# Swapping side chains on a nanobody against a DUF2442 protein

The binder covered a patch of strands, loops and short helical stretches on a DUF2442 domain-containing protein from Algoriphagus. One side was an N-terminal strand mixing charged and hydrophobic residues, and the other ran from an exposed aspartate toward an acidic loop.

Target sequence: MERVKKIELIREKTIEFEFSDGSKSQIDFDKFLGDSTLTNPLNQSDYFAQVKIYEDGRGIYWPNGLDFCADFLKRSSFDIHISQFQAT

Starting nanobody (VHH): QVKLQESGGGLVQPGESLTLSCAVSVRNLLMIILGWYRQAPGKQREMVASILVYGEAEYLDSVKGRFTVSRDNTKNTVKLQMNSLKPEDTAIYYCNAEDNRYEGGRDYWGQGTQVTVSS

Here is the predicted structure of the unmutated complex.
Amino acid sequence: MERVKKIELIREKTIEFEFSDGSKSQIDFDKFLGDSTLTNPLNQSDYFAQVKIYEDGRGIYWPNGLDFCADFLKRSSFDIHISQFQAT
Amino acid sequence: QVKLQESGGGLVQPGESLTLSCAVSVRNLLMIILGWYRQAPGKQREMVASILVYGEAEYLDSVKGRFTVSRDNTKNTVKLQMNSLKPEDTAIYYCNAEDNRYEGGRDYWGQGTQVTVSS
């Protein structure tokens, strides 16, 4: 089972993920922004930046309960032609 | 590991101002919520000010309008401007970092800086 180990904001709506297998990818969350009750707050930059990783690494979440599981994040990663970096 | 170092505390008279500064040892503050807490003798530590990554701030009611928190994400600092100081503001002031980059999040604390407002 894949786990999220680390996240970092690269840009306002772009998060870099490090997964339990050592792989890294970036996701641009613009495609998940919307106007529903759960997704609308993501349009505000300070709200978006409050993203957290669950204690067991099963996914990421925001204060209103919106979440994405680690497997979905790994499958949905669009590598923008970034070479994989192996941890030393 | 996030390391925090406060500075700027001291002894002042009522009505005077102080600026506290905190140096934060990380490369990237964009996942880190910063804040100031204080603890007076015999009292519980209380949040004084909190500032989100892009500058949205929250304040303890008793300091609202007198204190201003700011952060500089390029210099890795957070500051607390304290105006119109009162004797009840006397406390050790702590810088806090909530680091959300890892599972479960992590809190880091500075060693504190004393602020004393004479009566």

Residues are numbered sequentially along each chain, with no antibody numbering scheme. Every structure and outcome here is a model's prediction, untested by experiment. Each round made one or two swaps in the current lead, the best design up to that point.

## 1. M31L and E103R

Binder M31, in CDR1, packed against target I7, E8, L9 and V51. Binder E103, in CDR3, lay against target I53 and E55. Predicted affinity improved after M31L and E103R, and both were carried forward.

L31 kept the methionine's contacts and added target A49. R103 hydrogen-bonded to target S20 and the V4 backbone, and rested against E55 and G57. Leucine may have filled the hydrophobic patch better, and arginine probably suited the acidic surroundings better than glutamate, but their contributions could not be separated.

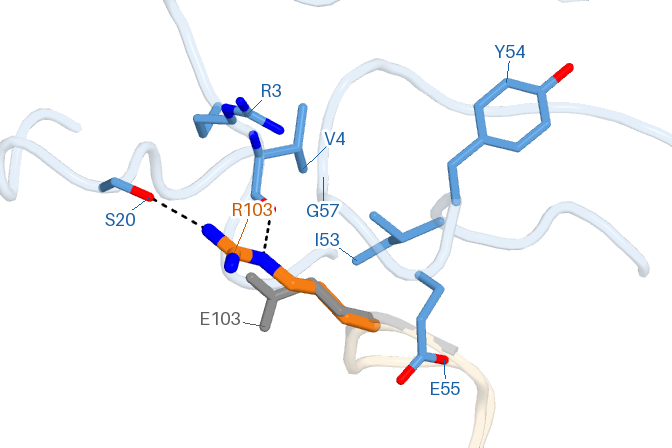
E103R near target V4, S20, I53, E55 and G57, with the old side chain gray, the new one orange and the target's residues blue. In every panel, a dashed line is a polar contact in that particular model; a bond that most other predictions lack is treated as absent in the text.

## 2. V53A

Binder V53, in CDR2, touched target A49 and hydrogen-bonded through its backbone to target D46. Once V53A was in the sequence, computed affinity was higher, and this design became the current lead.

A53 kept the backbone bond and gave up the A49 contact. The contacts alone did not explain the gain, though a smaller side chain may have let the loop settle around target D46 with less strain.

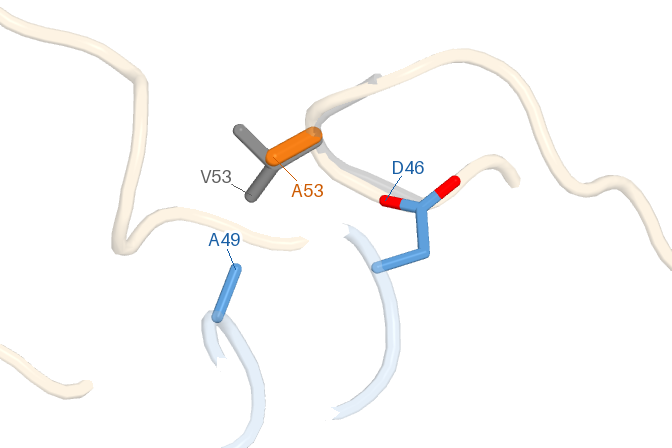
V53A beside target D46 and A49.

## 3. N28F and E56N

Binder N28, in CDR1, hydrogen-bonded to target E8 and the L9 backbone. Binder E56, in CDR2, made a backbone hydrogen bond to target D46 and lay against it despite their shared charge. Relative to the current lead, N28F with E56N was predicted to strongly disfavor complex formation.

F28 lay on target E8 and I10 without either hydrogen bond, and N56 kept only its backbone bond. Binder G104 also lost its backbone pairing with target I53. Any relief of charge repulsion was apparently outweighed, though neither swap could be blamed individually.

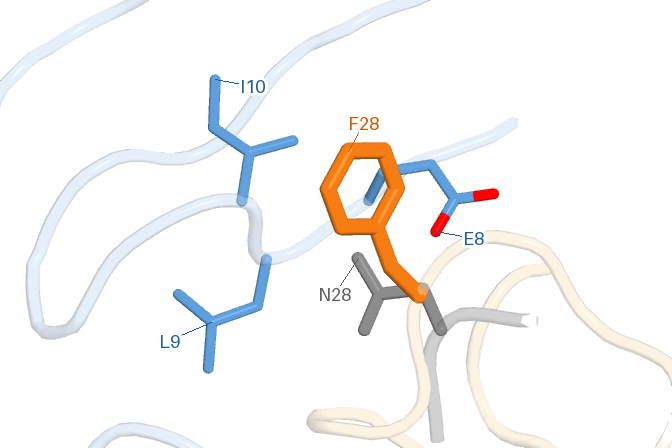
N28F beside target E8, L9 and I10.

## 4. L30G and Y54G

Binder L30 packed on target L9. Binder Y54 covered target S45 and D46 and offered D46 a backbone hydrogen bond. For the binder carrying L30G and Y54G, modelled association was heavily disfavored relative to the current lead.

G30 only grazed target L9 and A49. G54 kept its backbone bond, but binder A53 and G55 lost theirs to target D46. Glycine removes packing surface and adds flexibility, so either swap could have loosened the interface.

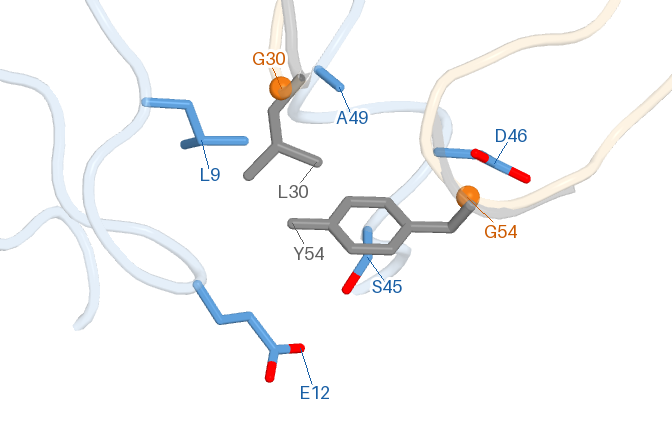
Y54G and L30G with target L9, E12, S45, D46 and A49.

## 5. L31K

Binder L31 nestled among target I7, E8, L9, A49 and V51. The sequence containing L31K was predicted to bind far more loosely.

K31 kept most of that packing and even hydrogen-bonded to the backbones of target A49 and V51, while the binder G104 bond to target I53 disappeared. Burying a charged amine means stripping away its water, and the new bonds probably did not repay that cost in a largely hydrophobic site.

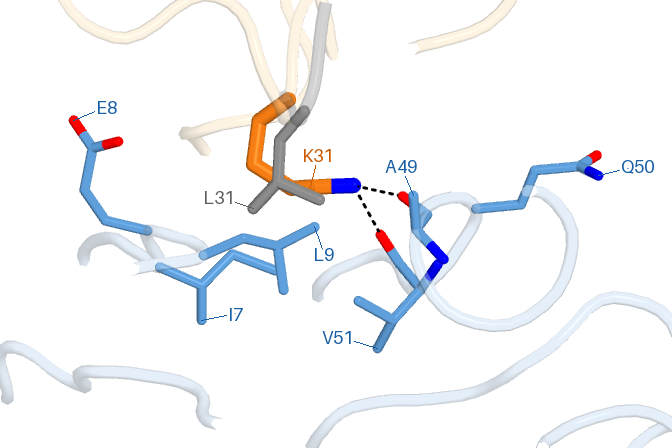
L31K among target I7, E8, L9, A49 and V51.

## 6. L52S and N100Y

Binder L52, in CDR2, packed against target D46 and Q50, and binder N100, in CDR3, against target K52. L52S and N100Y left the nanobody a much weaker binder in the prediction.

The variant could not be placed on the target reliably, so there were no new contacts to interpret. Lost packing at 52 and crowding at 100 were both plausible causes.

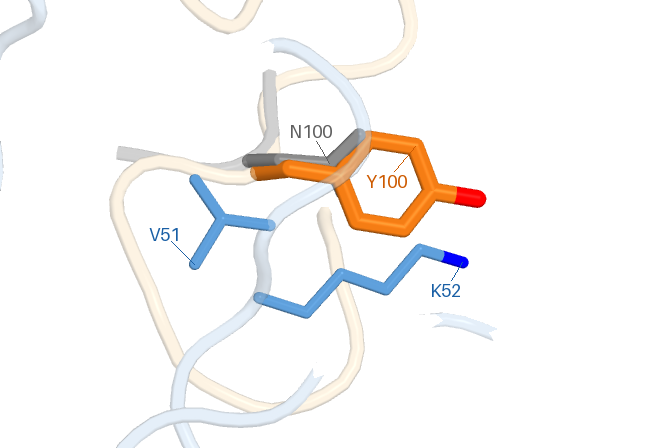
N100Y near target V51 and K52, with the variant laid onto the earlier design's pose.

## 7. E56D

Binder E56 sat against target D46, acid beside acid, and bonded to it through the backbone. Expected affinity after E56D was essentially unchanged, and the current lead kept its glutamate.

D56 reproduced the bond, the packing and the close approach of like charges. Side-chain length seemed to matter little here, as would suit a position working mainly through its backbone.

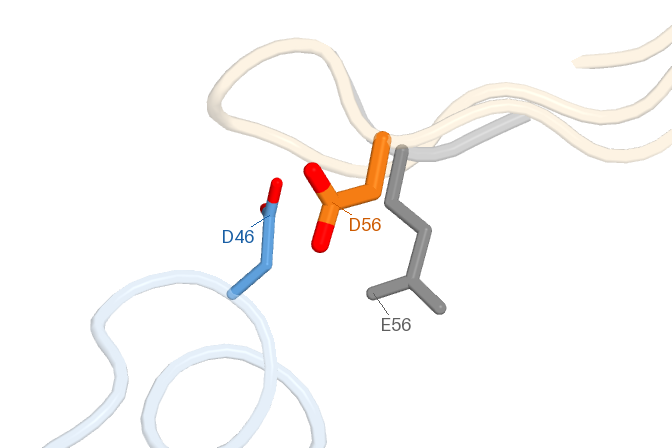
E56D beside target D46.

## 8. Y54V

The ring of binder Y54 rested on target S45 and D46, within a run of CDR2 residues whose backbones all bonded to D46. With Y54V in place, predicted affinity was much lower.

V54 still touched both target residues, but the backbone bonds from binder positions 53 through 56 all vanished. Valine branches close to the main chain and may have distorted the loop. Since glycine had also accompanied lost bonds, the ring itself may have helped hold the loop in place.

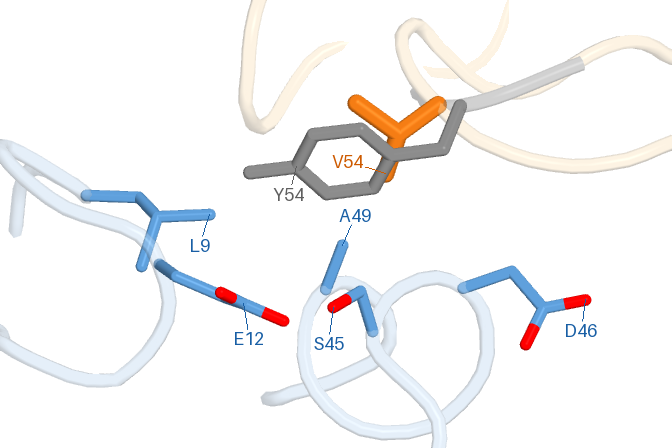
Y54V with target L9, E12, S45, D46 and A49.

## 9. N28Y and Y54F

Binder N28 hydrogen-bonded to target E8 and the L9 backbone, while binder Y54 lay over target S45 and D46. Compared with the current lead, N28Y with Y54F was computed to disfavor complex formation.

F54 preserved the tyrosine's contacts and also reached target E12 and A49. Y28, like F28 earlier, replaced hydrogen bonds with packing on target E8 and I10, and binder G104 again lost its bond. That pattern pointed toward position 28, without clearing Y54F.

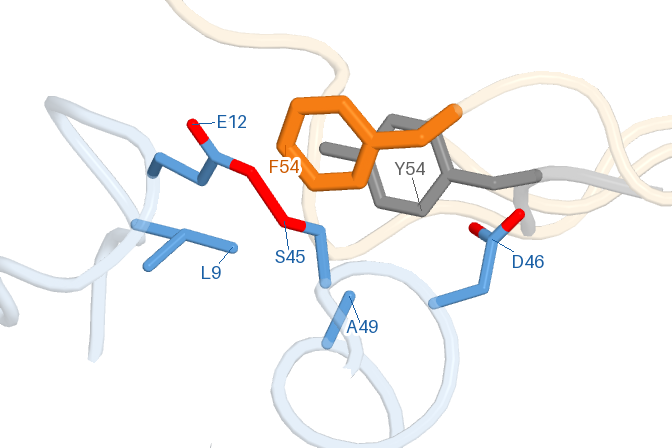
Y54F with target L9, E12, S45, D46 and A49.

## 10. E56D and R101K

Binder E56 lay against target D46. Binder R101, in CDR3, formed a salt bridge with target E8 and paired backbones with I7, while sitting near the positive K6. With E56D and R101K, predicted association fell far below that of the current lead.

No trustworthy arrangement of the complex emerged. Because E56D alone had been neutral, R101K was the likelier cause. Lysine keeps the charge but lacks arginine's broad, flat guanidinium group, which may have been needed to engage target E8.

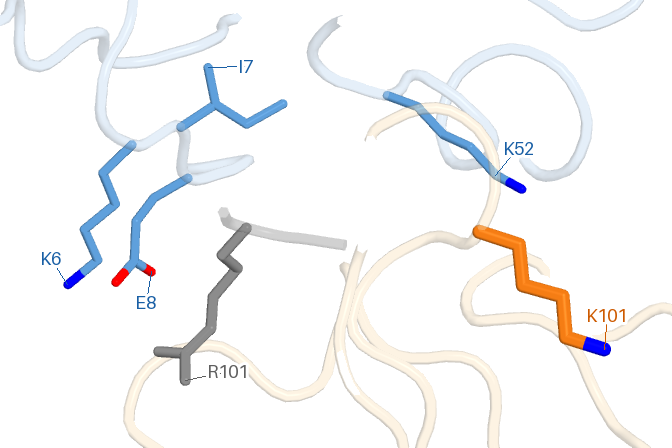
R101K near target K6, I7, E8 and K52, with the variant laid onto the earlier design's pose.

## 11. N100P and Y102F

Binder N100 touched target K52, and binder Y102 both packed on and hydrogen-bonded to target K6. The sequence containing N100P and Y102F was expected to bind much less tightly.

Its position on the target was too uncertain to read contacts from. Proline restricts the backbone and could have reshaped CDR3, while phenylalanine lacks tyrosine's hydrogen-bonding hydroxyl. Either or both may have mattered.

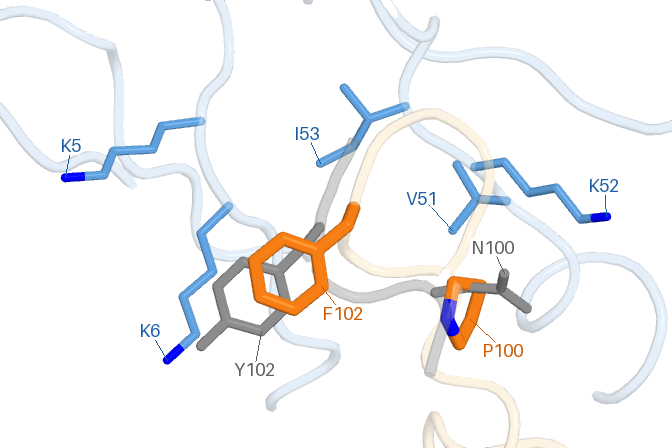
N100P and Y102F near target K6 and K52, with the variant laid onto the earlier design's pose.

## 12. Y102K

Binder Y102 held target K6 through packing and a hydrogen bond. Y102K made the nanobody a far weaker predicted binder.

K102 still touched target K6, but the hydrogen bond was gone, and neighboring binder R101 no longer packed on target E8. Losing the ring and hydroxyl probably hurt, and setting one lysine beside another may have added repulsion.

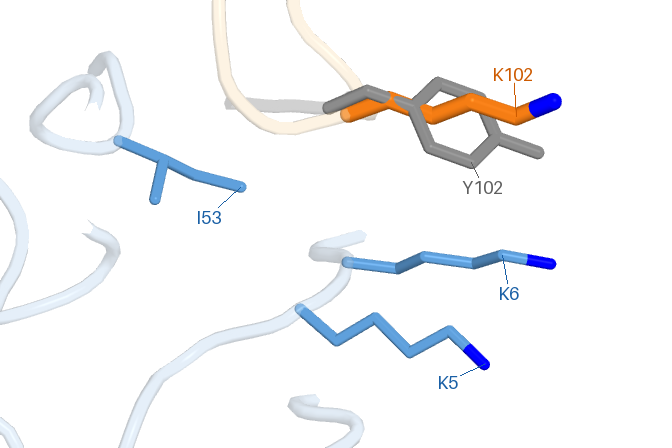
Y102K near target K5, K6 and I53.

## 13. N28K

The short amide of binder N28 reached both target E8 and the L9 backbone. Modelled affinity after N28K was reduced.

K28 merely brushed target E8 and I10, forming no salt bridge despite its complementary charge. Like both aromatic replacements, it lost the asparagine's hydrogen bonds, suggesting that this site rewarded precise polar geometry.

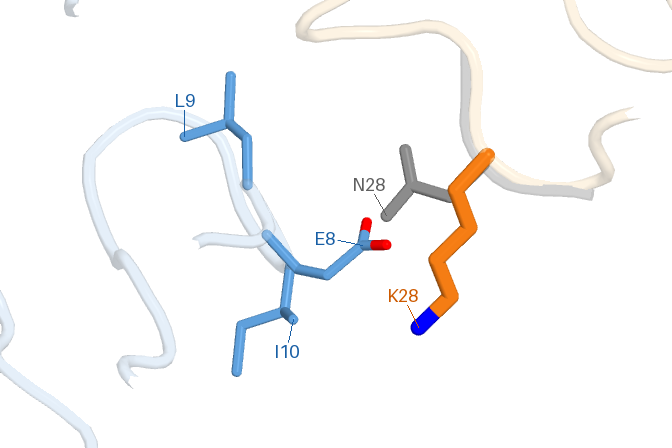
N28K beside target E8, L9 and I10.

## 14. Y102L

Binder Y102 lay along target K6 and hydrogen-bonded to it. Once Y102L was introduced, computed affinity was far lower.

The binder shifted on the target, and L102 landed against the target's Y54, R58 and C69. Binder N28 also lost its bond to target E8. An uncharged replacement thus fared badly too, which suggested that tyrosine itself helped keep CDR3 in register.

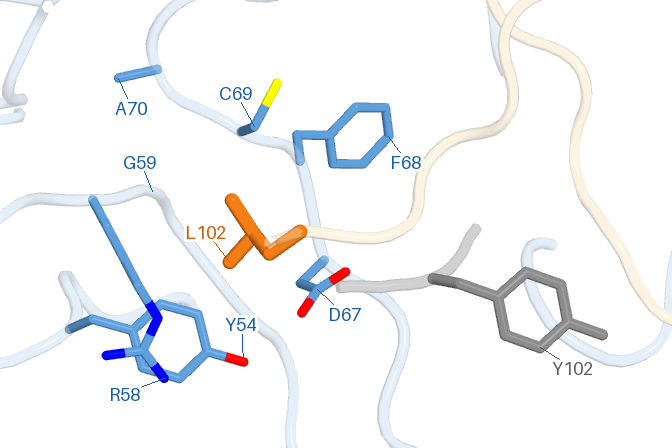
Y102L near target Y54, R58 and C69, with the old binder laid onto the new pose.

## 15. L52S and Y54F

Binder L52 packed on target D46 and Q50, next to binder Y54 on target S45 and D46. Against the current lead, L52S with Y54F was predicted to make complex formation much less favorable.

S52 gained a hydrogen bond to target D46 but lost the leucine's packing, and binder G104 let go of target I53. F54 kept the tyrosine's contacts and added target L9 and A49. Both designs with L52S fared very poorly, hinting that leucine's bulk mattered, but neither swap was ever tested alone.

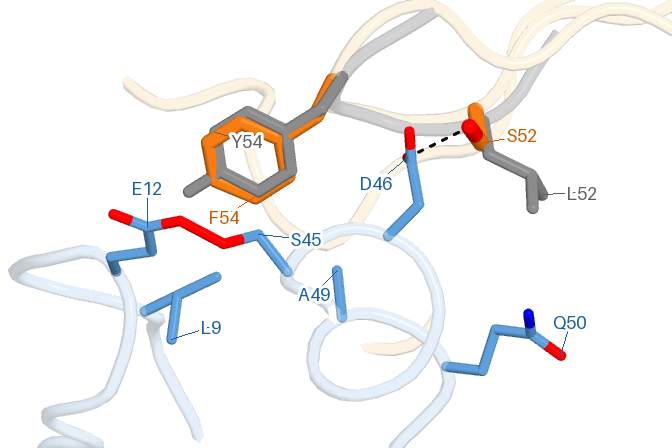
Y54F and L52S with target L9, S45, D46, A49 and Q50.

## 16. A53H

Binder A53 engaged target D46 through a backbone hydrogen bond. For the binder carrying A53H, computed association was strongly disfavored relative to the current lead.

H53 kept that bond and gained nothing. Farther away, binder N28 lost its bond to the target L9 backbone, and binder Y102 its bond to target K6. Alanine had now outperformed both valine and histidine, so bulk here probably nudged the binder out of its best fit.

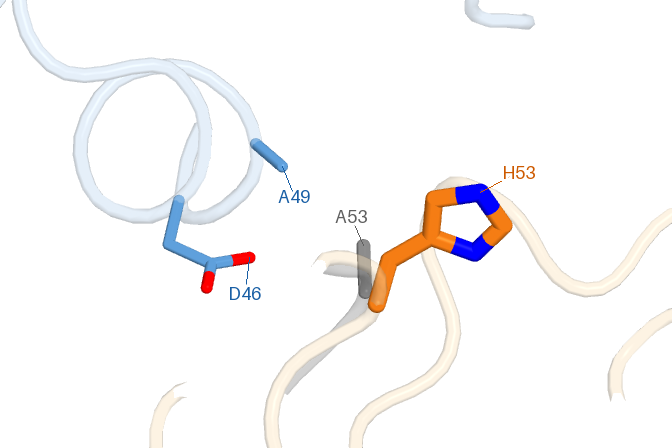
A53H beside target D46 and A49.

## What this target wants from a binder

The best design came from round 2 and carried M31L, V53A and E103R. Its predicted binding was far better than that of the starting nanobody, and its interface was modelled with confidence.

Final sequence: QVKLQESGGGLVQPGESLTLSCAVSVRNLLLIILGWYRQAPGKQREMVASILAYGEAEYLDSVKGRFTVSRDNTKNTVKLQMNSLKPEDTAIYYCNAEDNRYRGGRDYWGQGTQVTVSS

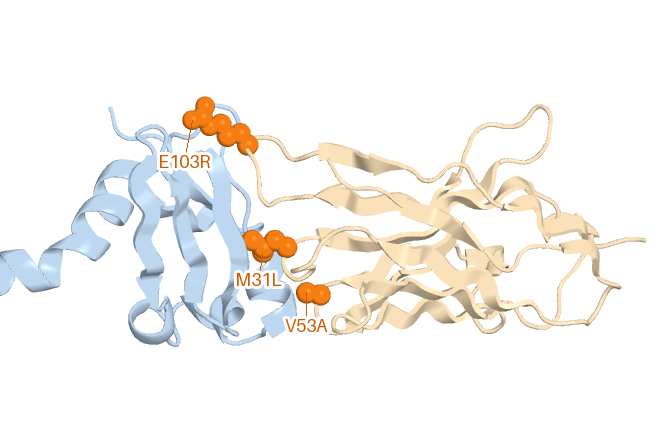
The final complex, with the target pale blue, the binder pale orange and the side chains that differ from the start as orange spheres.

In CDR1, the predictions favored hydrophobic side chains at binder 30 and 31 against the patch around target L9, with a short amide at 28 bonding to target E8 and the L9 backbone. In CDR2, they favored backbone hydrogen bonds from 53 through 56 converging on target D46, supported by leucine at 52, a small residue at 53 and tyrosine at 54. Either acid served at 56.

In CDR3, the preferred design paired binder E98 with target K52, R101 with target E8, and Y102 with target K6. Binder R103 reached target V4 and S20, while the backbones of R101 and G104 bonded to target I7 and I53. The support for binder 30, 52, 100, 101 and 103 came only from paired swaps, and E98 and G104 were never varied.

The predictions argued against a buried charge at binder 31, long or bulky residues at 28, bulk at 53, and loss of the tyrosine ring at 54 or 102. A new hydrogen bond or a broader contact was not enough when the existing bonds to target D46 and the target's backbone were disturbed.